# Editing a nanobody against phosphoenolpyruvate--glycerone phosphotransferase

The target is phosphoenolpyruvate--glycerone phosphotransferase from Thermomicrobium sp., or possibly one domain of it.

Target sequence: MVGLVIVSHSAKIAEGTREFALEMVKGVVPIYAVGGVEGDRLGTDVTKILEALQAALAEADDVLVLGDLGSSLLGARTAIELLDERARQRVRISQAALVEGAVIAAIEASVGKSRDEVEAAARQAVSVVKSAL

Starting nanobody, numbered sequentially rather than by an antibody scheme: QVQLVESGGRLVQTGGSLRLSCAASGDTSRVKIMGWFRQAPGKEREFVAAIEVRTGSTYYADSVAGRFTISRDNAKNTVALQMNSLKPEDTAIYYCAAIEEDDDDEVTRYWGQGTQVTVSS

Here is the predicted structure of the unmutated complex.
């Protein structure tokens, strides 16, 4: 089972994205949202990302991380350095678009696709879902 | 470059307390997180605790939660690990770690040399 960790500078963006993805799969995929810092301020906190990664790894075989901007993904890379060696190999960061990627990743994970397949689908999500525009 | 020096490891009795300290030196301006790992004989190095430098947020391994407290002192270059209710399974070499993010969006992890903690029955 592939789990998802959604990282955003905004807690509201991260949770909204999680909620949308969960609706598509009726809650059968482990999806964690993390964003913001103390006081509802924008930003990222590496220890909160680490907490989300550990929670996802407890429920899934592999974890895919999606982020809103490069600085959120840098925070995730930093948190990954705090994982045990075996846990680190179970986490991958994707450059997929946040909302479209999370929704498609959740759907592919819900049907038992591998992490490589889930990530590839997530990266293609924008071109697939918006190509008719 | 960041250099890390741990101190405070020693022999203590089961149920005892001990405080470890880690001093960071060199160019620490990009250090994002500081933490502690440990390695018991015959085991792999495992995570113990971390503190995010900017926010002060902390995270602990389940095996030490509620017994250990990580803190950062006002000098911003020193991190401490207060260890209470020590058990024989806490016996290990304790390593300080620092993780920096540089201007090229690269992540670098630094280790100290370690300090021995031994908890006797």

Every structure and outcome here is a computer prediction, and none comes from a binding experiment.

## 1. What does an aromatic ring do at position 105?

The first trial puts tyrosine in place of Asp105 in the nanobody's CDR3 loop, where the backbone hydrogen-bonds to the target's Arg77. By the score, the variant is far inferior to the starting design, which remains the incumbent, or best design so far. The model cannot place the variant reliably. A backbone bond needs no particular side chain, so the rigid ring may be disturbing the loop's fit.

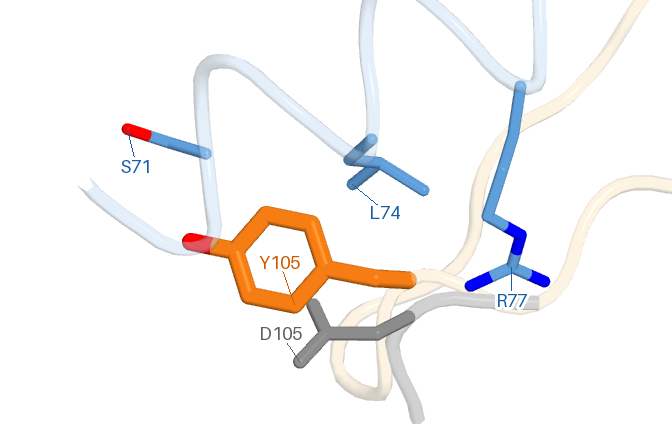
Tyrosine in place of Asp105, overlaid on the earlier pose near target Ser71, Leu74 and Arg77, with the old side chain gray, the new one orange and the target's residues blue. Each close-up shows one of several predicted models, with close polar atoms joined by dashes; some don't hold up in repeat predictions, and the text doesn't count them.

## 2. What happens when two isoleucines shrink?

Valine goes in place of Ile33 in CDR1, and threonine in place of Ile99 in CDR3. Both isoleucines touch the target's Leu82, with Ile33 also reaching Val46, and Ile99 reaching Thr78 and Glu81. The pair is far inferior by the score, and its docking is uncertain. A polar threonine may sit poorly against leucine, though the two swaps cannot be separated.

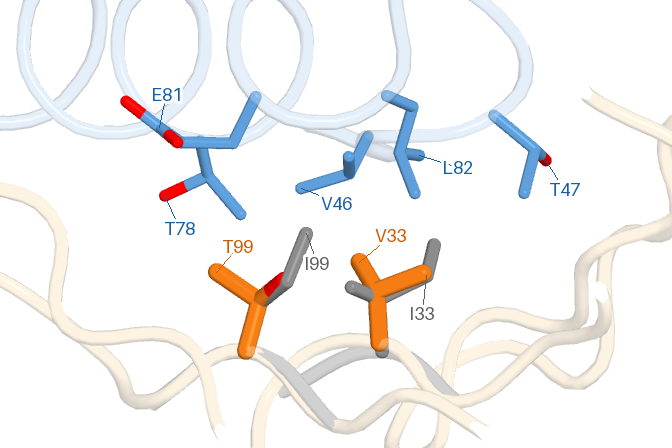
Valine in place of Ile33 and threonine in place of Ile99, overlaid on the earlier pose with target Val46, Thr78 and Leu82.

## 3. How do asparagine at 30 and isoleucine at 107 fare?

This trial pairs asparagine in place of Arg30, a CDR1 residue with no lasting target contact, with isoleucine in place of Val107. That CDR3 valine rests against the target's Arg77, Thr78 and Glu81. The score rates the result far inferior, and no dependable pose emerges. An extra carbon could crowd a snug site, but losing the arginine might matter too.

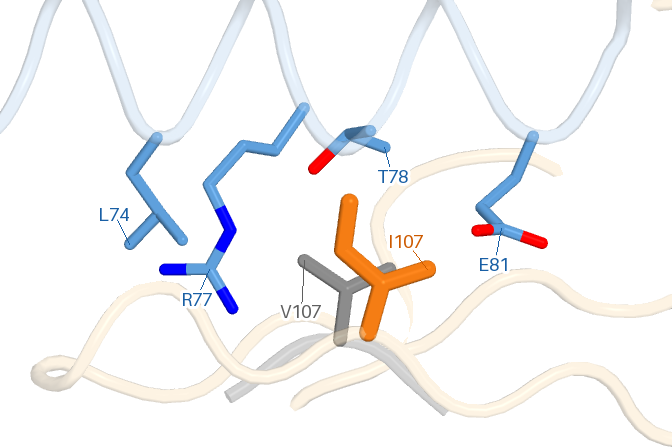
Isoleucine in place of Val107, overlaid on the earlier pose beside target Arg77, Thr78 and Glu81.

## 4. What if one tyrosine leaves and another arrives?

Here the nanobody has phenylalanine in place of Tyr59 and tyrosine in place of Arg109. In CDR2, Tyr59 lies against the target's Leu50, Glu51 and Gln54. In CDR3, Arg109 forms a salt bridge and a backbone hydrogen bond with target Glu81, while sitting near the similarly charged Arg88.

Again the variant is far inferior by the score, with no trustworthy placement. Giving up the salt bridge is a plausible cause, although the missing hydroxyl at 59 may contribute.

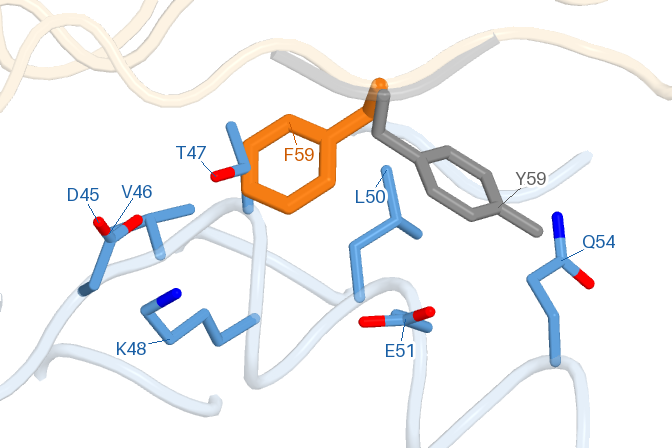
Phenylalanine in place of Tyr59, overlaid on the earlier pose near target Leu50, Glu51 and Gln54.

## 5. How does a larger ring fit at position 59?

The only swap is tryptophan in place of Tyr59, facing the target's helical Leu50, Glu51 and Gln54. It proves far inferior by the score. The model finds no convincing arrangement, perhaps because the double ring needs more room than this helix allows.

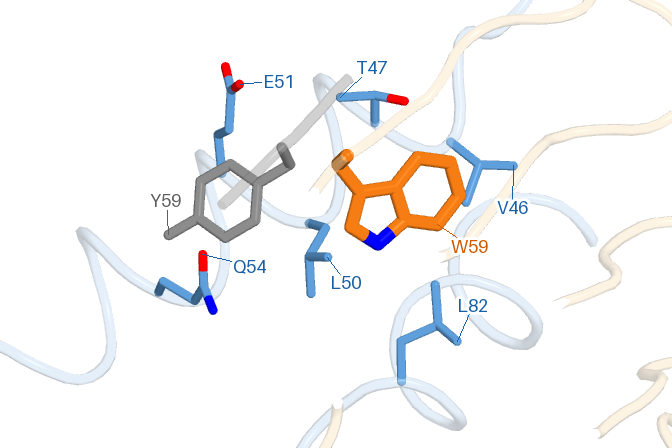
Tryptophan in place of Tyr59, with target Leu50, Glu51 and Gln54.

## 6. And with no ring at position 59?

Alanine in place of Tyr59 removes the ring that touches the same three target residues. This design is superior by the score and becomes the incumbent.

Ala59 contacts the target's Thr47 instead, and the nanobody's Glu46 comes near target Asp84, an unfavorable pairing of negative charges. A methyl group probably lets the nanobody settle more comfortably against the helix, so the tyrosine may have been an obstacle despite its contacts.

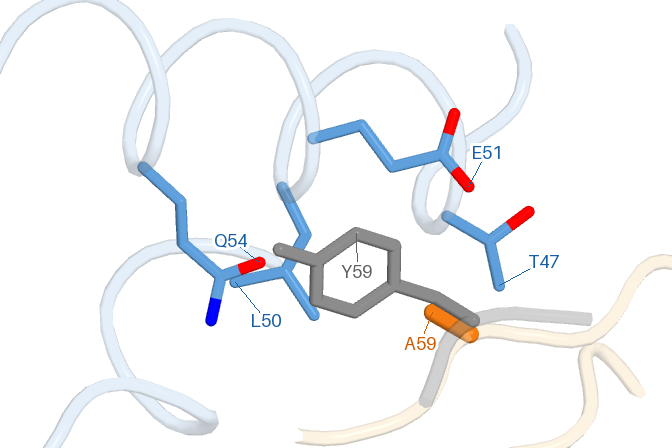
Alanine in place of Tyr59, with target Thr47, Leu50, Glu51 and Gln54.

## 7. Does it matter which positive residue sits at 32?

CDR1 receives arginine in place of Lys32, which has no consistent target contact in the incumbent. The score judges the swap superior, and it is carried forward.

Arg32 hydrogen-bonds to both the backbone and side chain of the target's Thr44 and leans on Val46. The nanobody's Thr55 gains a hydrogen bond to target Asp45, while its Glu52 stops resting against that residue. Arginine's broad tip offers more hydrogen-bond donors than lysine's, which likely helps it hold this target loop.

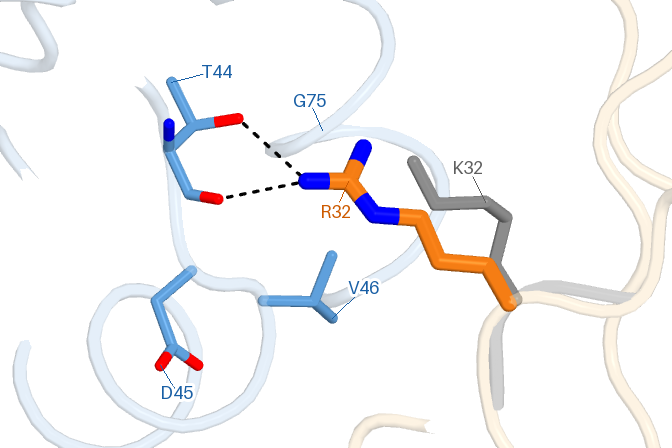
Arginine in place of Lys32, near target Thr44, Asp45 and Val46.

## 8. What does tyrosine do at 59 with Arg32 present?

Tyrosine returns in place of Ala59, which touches the target's Thr47. The reversal is far inferior by the score, and the pose becomes unreliable. Since nothing else changes, this strengthens the inference that bulk is unwelcome here.

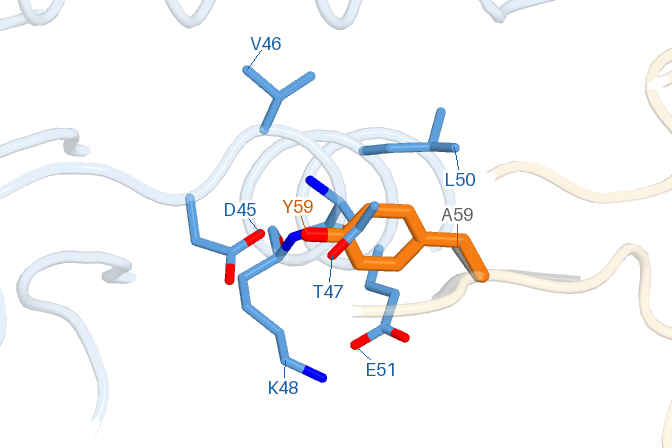
Tyrosine in place of Ala59, overlaid on the earlier pose near target Thr47, Leu50 and Glu51.

## 9. How do asparagine at 57 and proline at 107 combine?

The swaps are asparagine in place of Ser57 and proline in place of Val107. The CDR2 serine hydrogen-bonds to the target's Asp45, and the valine meets Arg77, Thr78 and Glu81. Together they are inferior by the score.

Asn57 makes no lasting contact, and Pro107 keeps only Glu81. Two CDR3 hydrogen bonds also vanish, from Glu101 to target Thr78 and from the Asp105 backbone to target Arg77. Proline's constrained backbone may reshape the loop, though the lost serine bond could also count.

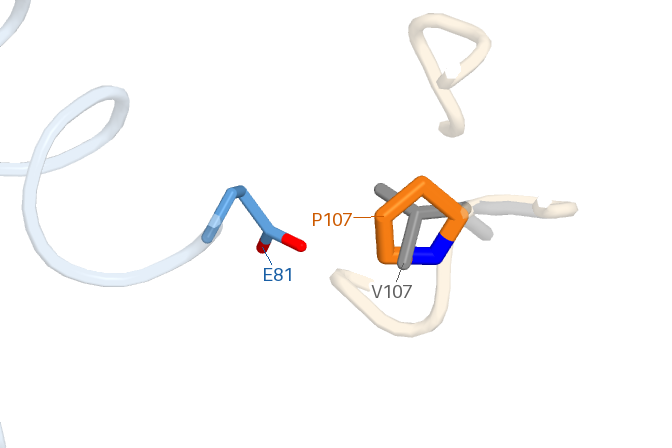
Proline in place of Val107 beside target Glu81, with the old binder overlaid on the new pose.

## 10. What changes without a side chain at 107?

With glycine in place of Val107, the side chain facing target Arg77, Thr78 and Glu81 is gone. By the score, this is far inferior.

Gly107 does not engage the target. The nanobody's Ile99 also loses touch with target Thr78 and Glu81, and its Glu101 loses the bond to Thr78. Valine appears to brace its CDR3 neighbors against the helix, a job that flexible glycine is ill suited to.

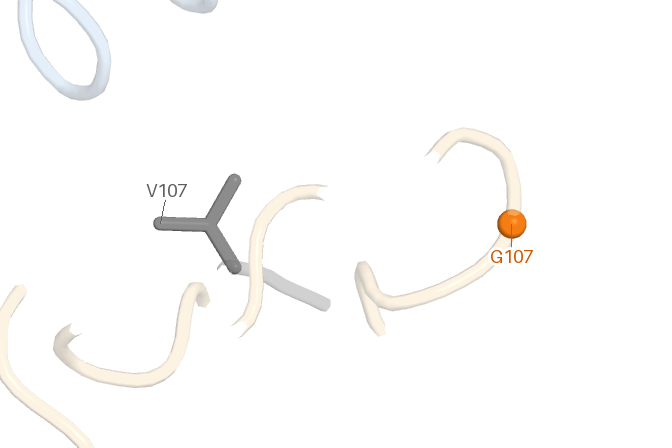
Glycine in place of Val107, with the old binder overlaid on the new pose and no target residue near enough to draw.

## 11. What comes of changing two acidic residues?

This variant carries aspartate in place of Glu52 and methionine in place of Asp105. Glu52, in CDR2, sits near the target's equally negative Asp45. Asp105 now touches target Leu74 as well as bonding through its backbone to Arg77. The combination is superior by the score, so both swaps join the incumbent.

Asp52 remains near Asp45 but adds a hydrogen bond to the backbone of target Val46. Met105 keeps the old contacts and reaches target Gly70. The nanobody's Ile33 and Thr55 pick up contacts with target Thr78 and Asp45, respectively, while its Arg32 loses the bond to Thr44's side chain. Flexible, nonpolar methionine may suit the Leu74 surface better than a charge or a rigid ring, but either swap could drive the gain.

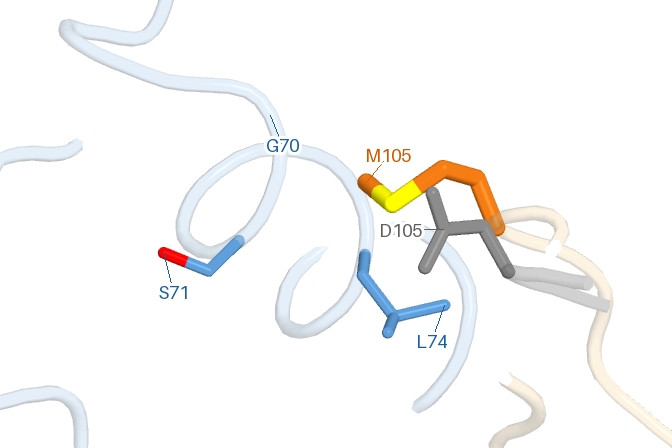
Methionine in place of Asp105, with target Gly70, Ser71 and Leu74.

## 12. What do aspartate at 58 and leucine at 99 bring?

Aspartate goes in place of Thr58, a CDR2 residue that only grazes the target's Thr47 and Glu51. Alongside it comes leucine in place of Ile99, which contacts target Thr78, Glu81 and Leu82. The score is about level, and the incumbent stays.

Both new residues keep their predecessors' contacts, though the nanobody's Ile33 slips away from target Thr78. Position 58 seems peripheral, and leucine probably supplies much the same greasy bulk as isoleucine.

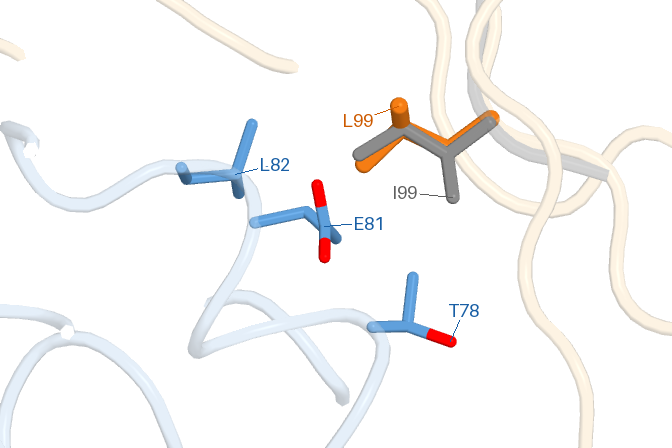
Leucine in place of Ile99, against target Thr78, Glu81 and Leu82.

## 13. What follows from lysine at 52 and valine at 59?

The trial combines lysine in place of Asp52 with valine in place of Ala59. Asp52 bonds to the backbone of target Val46 near Asp45, while Ala59 touches target Thr47. The outcome is far inferior by the score.

Lys52 merely brushes the target, forming no salt bridge with Asp45, and Val59 touches Thr47 and Leu50. The nanobody's Arg32 loses its hold on target Thr44 and Val46, and its Thr55 loses the bond to Asp45. Framework residues Glu44 and Phe47 gain contacts with target Arg86 and Asp84, though Glu46 again nears that negative aspartate. Either larger side chain may be pushing the nanobody off the Thr44 loop.

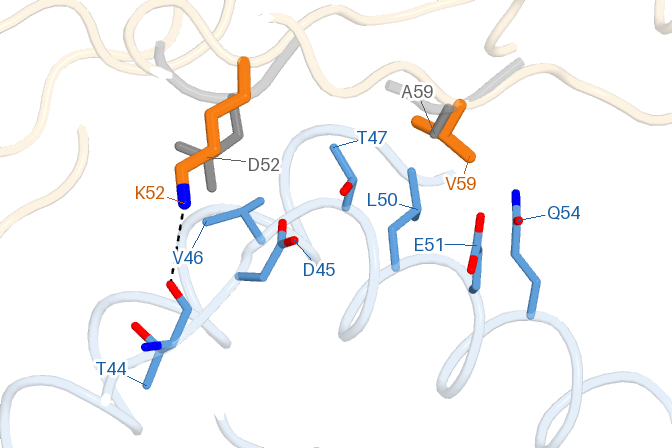
Lysine in place of Asp52 and valine in place of Ala59, near target Asp45, Val46, Thr47 and Leu50.

## 14. What if positions 32 and 107 trade polar and nonpolar character?

Leucine stands in place of Arg32, which holds target Thr44 and Val46, and asparagine in place of Val107, which meets target Arg77, Thr78 and Glu81. The score finds this design far inferior.

Leu32 only skims target Thr78. Asn107 hydrogen-bonds to Thr78 and Glu81, yet the nanobody's Ile99 loses contact with both, and its Ile33 with Thr78. The new bonds apparently cannot make up for the lost packing and arginine anchor.

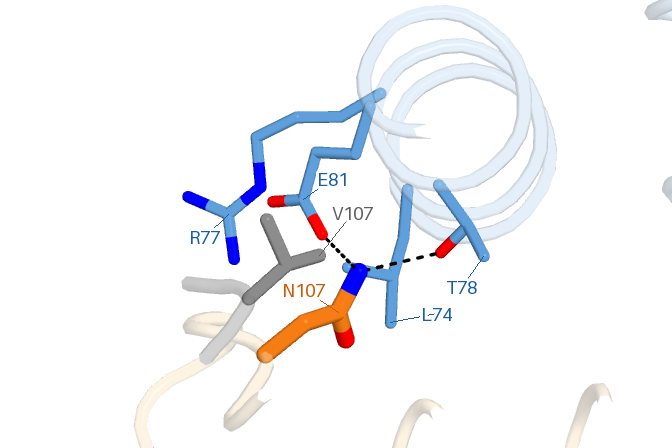
Asparagine in place of Val107, with target Arg77, Thr78 and Glu81.

## 15. How do a smaller residue at 33 and a larger one at 53 fare?

Next come alanine in place of Ile33, which touches target Val46, Thr78 and Leu82, and leucine in place of Val53, a CDR2 residue without a stable target contact. This pair is superior by the score and takes over as incumbent.

Ala33 makes only faint contact, and Leu53 stays clear of the target. The nanobody's Asp52 now rests on target Val46, its Glu44 meets Arg86, and its Phe47 forms a backbone hydrogen bond to Asp84. Its Glu101 loses some packing against target Thr78. Less bulk at 33 may let the framework approach, although Leu53 could act indirectly. The framework contacts alone are no explanation, since they also appear in trial 13.

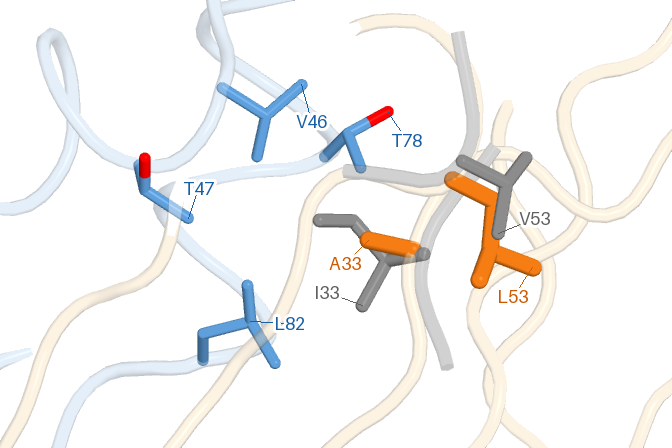
Alanine in place of Ile33 and leucine in place of Val53, with target Val46, Thr78 and Leu82.

## 16. What about isoleucine at 33 with tryptophan at 109?

Isoleucine returns in place of the lightly contacting Ala33, together with tryptophan in place of Arg109, the salt-bridge partner of target Glu81. The variant comes out inferior by the score.

Ile33 touches target Val46 and Leu82, and Trp109 hydrogen-bonds to Glu81 and lies against it, but the salt bridge is gone. So are the framework contacts with target Arg86 and Asp84, and a contact between the nanobody's Arg32 and target Thr78. Restored bulk, lost charge or both could be responsible.

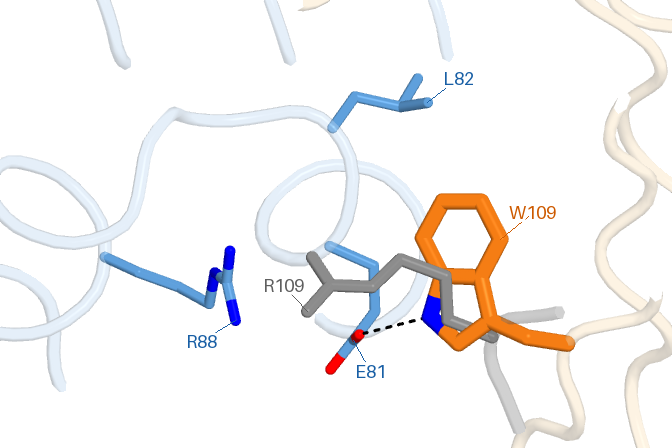
Tryptophan in place of Arg109, near target Glu81, Leu82 and Arg88.

## 17. How does position 51 respond to a ring?

CDR2 takes tyrosine in place of Ile51, which has only a glancing contact with the target's Thr47. The score is essentially unchanged, so the swap is not kept. Tyr51 is just as marginal, suggesting that this side chain contributes little to the interface.

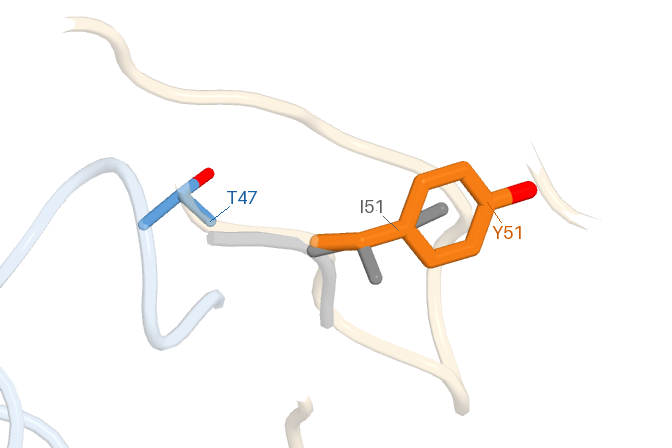
Tyrosine in place of Ile51, near target Thr47.

## What does this target want from a binder?

The best design overall comes from trial 15 and carries Arg32, Ala33, Asp52, Leu53, Ala59 and Met105. It is far superior to the start by the score, and its interface is predicted with confidence.

Final nanobody: QVQLVESGGRLVQTGGSLRLSCAASGDTSRVRAMGWFRQAPGKEREFVAAIDLRTGSTAYADSVAGRFTISRDNAKNTVALQMNSLKPEDTAIYYCAAIEEDDDMEVTRYWGQGTQVTVSS

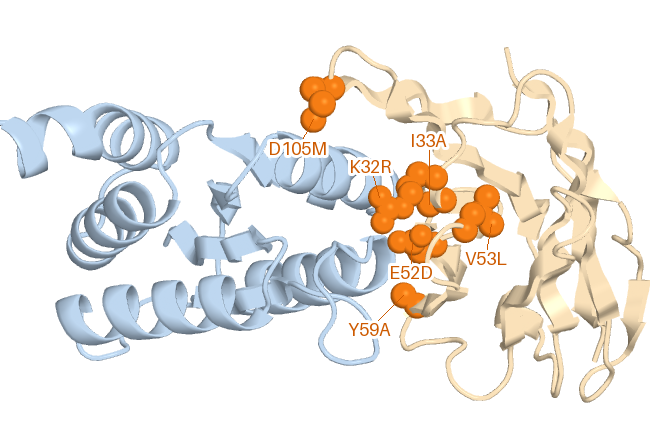
The final complex, with the target pale blue, the binder pale orange and the side chains that differ from the start as orange spheres.

At the target's Thr44, Asp45 and Val46, the predictions favor a hydrogen-bond network supplied by the nanobody's Arg32, Asp52, Thr55 and Ser57. Opposite target Thr47, they favor a very small residue at 59.

Along the target helix running through Leu74 to Leu82, they favor nonpolar packing from valine at 107, isoleucine or leucine at 99, and framework Phe37 and CDR2 Ala50 against Leu82. The nanobody's Glu101 bonds to target Thr78, and its Arg109 pairs with Glu81. Methionine at 105 and alanine at 33 belong to the favored design, though each arrives with a partner swap and cannot take sole credit.

The clearest things to avoid in these predictions are tyrosine or tryptophan at 59, tyrosine at 105 and glycine at 107. Other replacements for Val107, lysine at 52 and the loss of Arg32 or Arg109 also look risky, but that evidence comes only from paired swaps.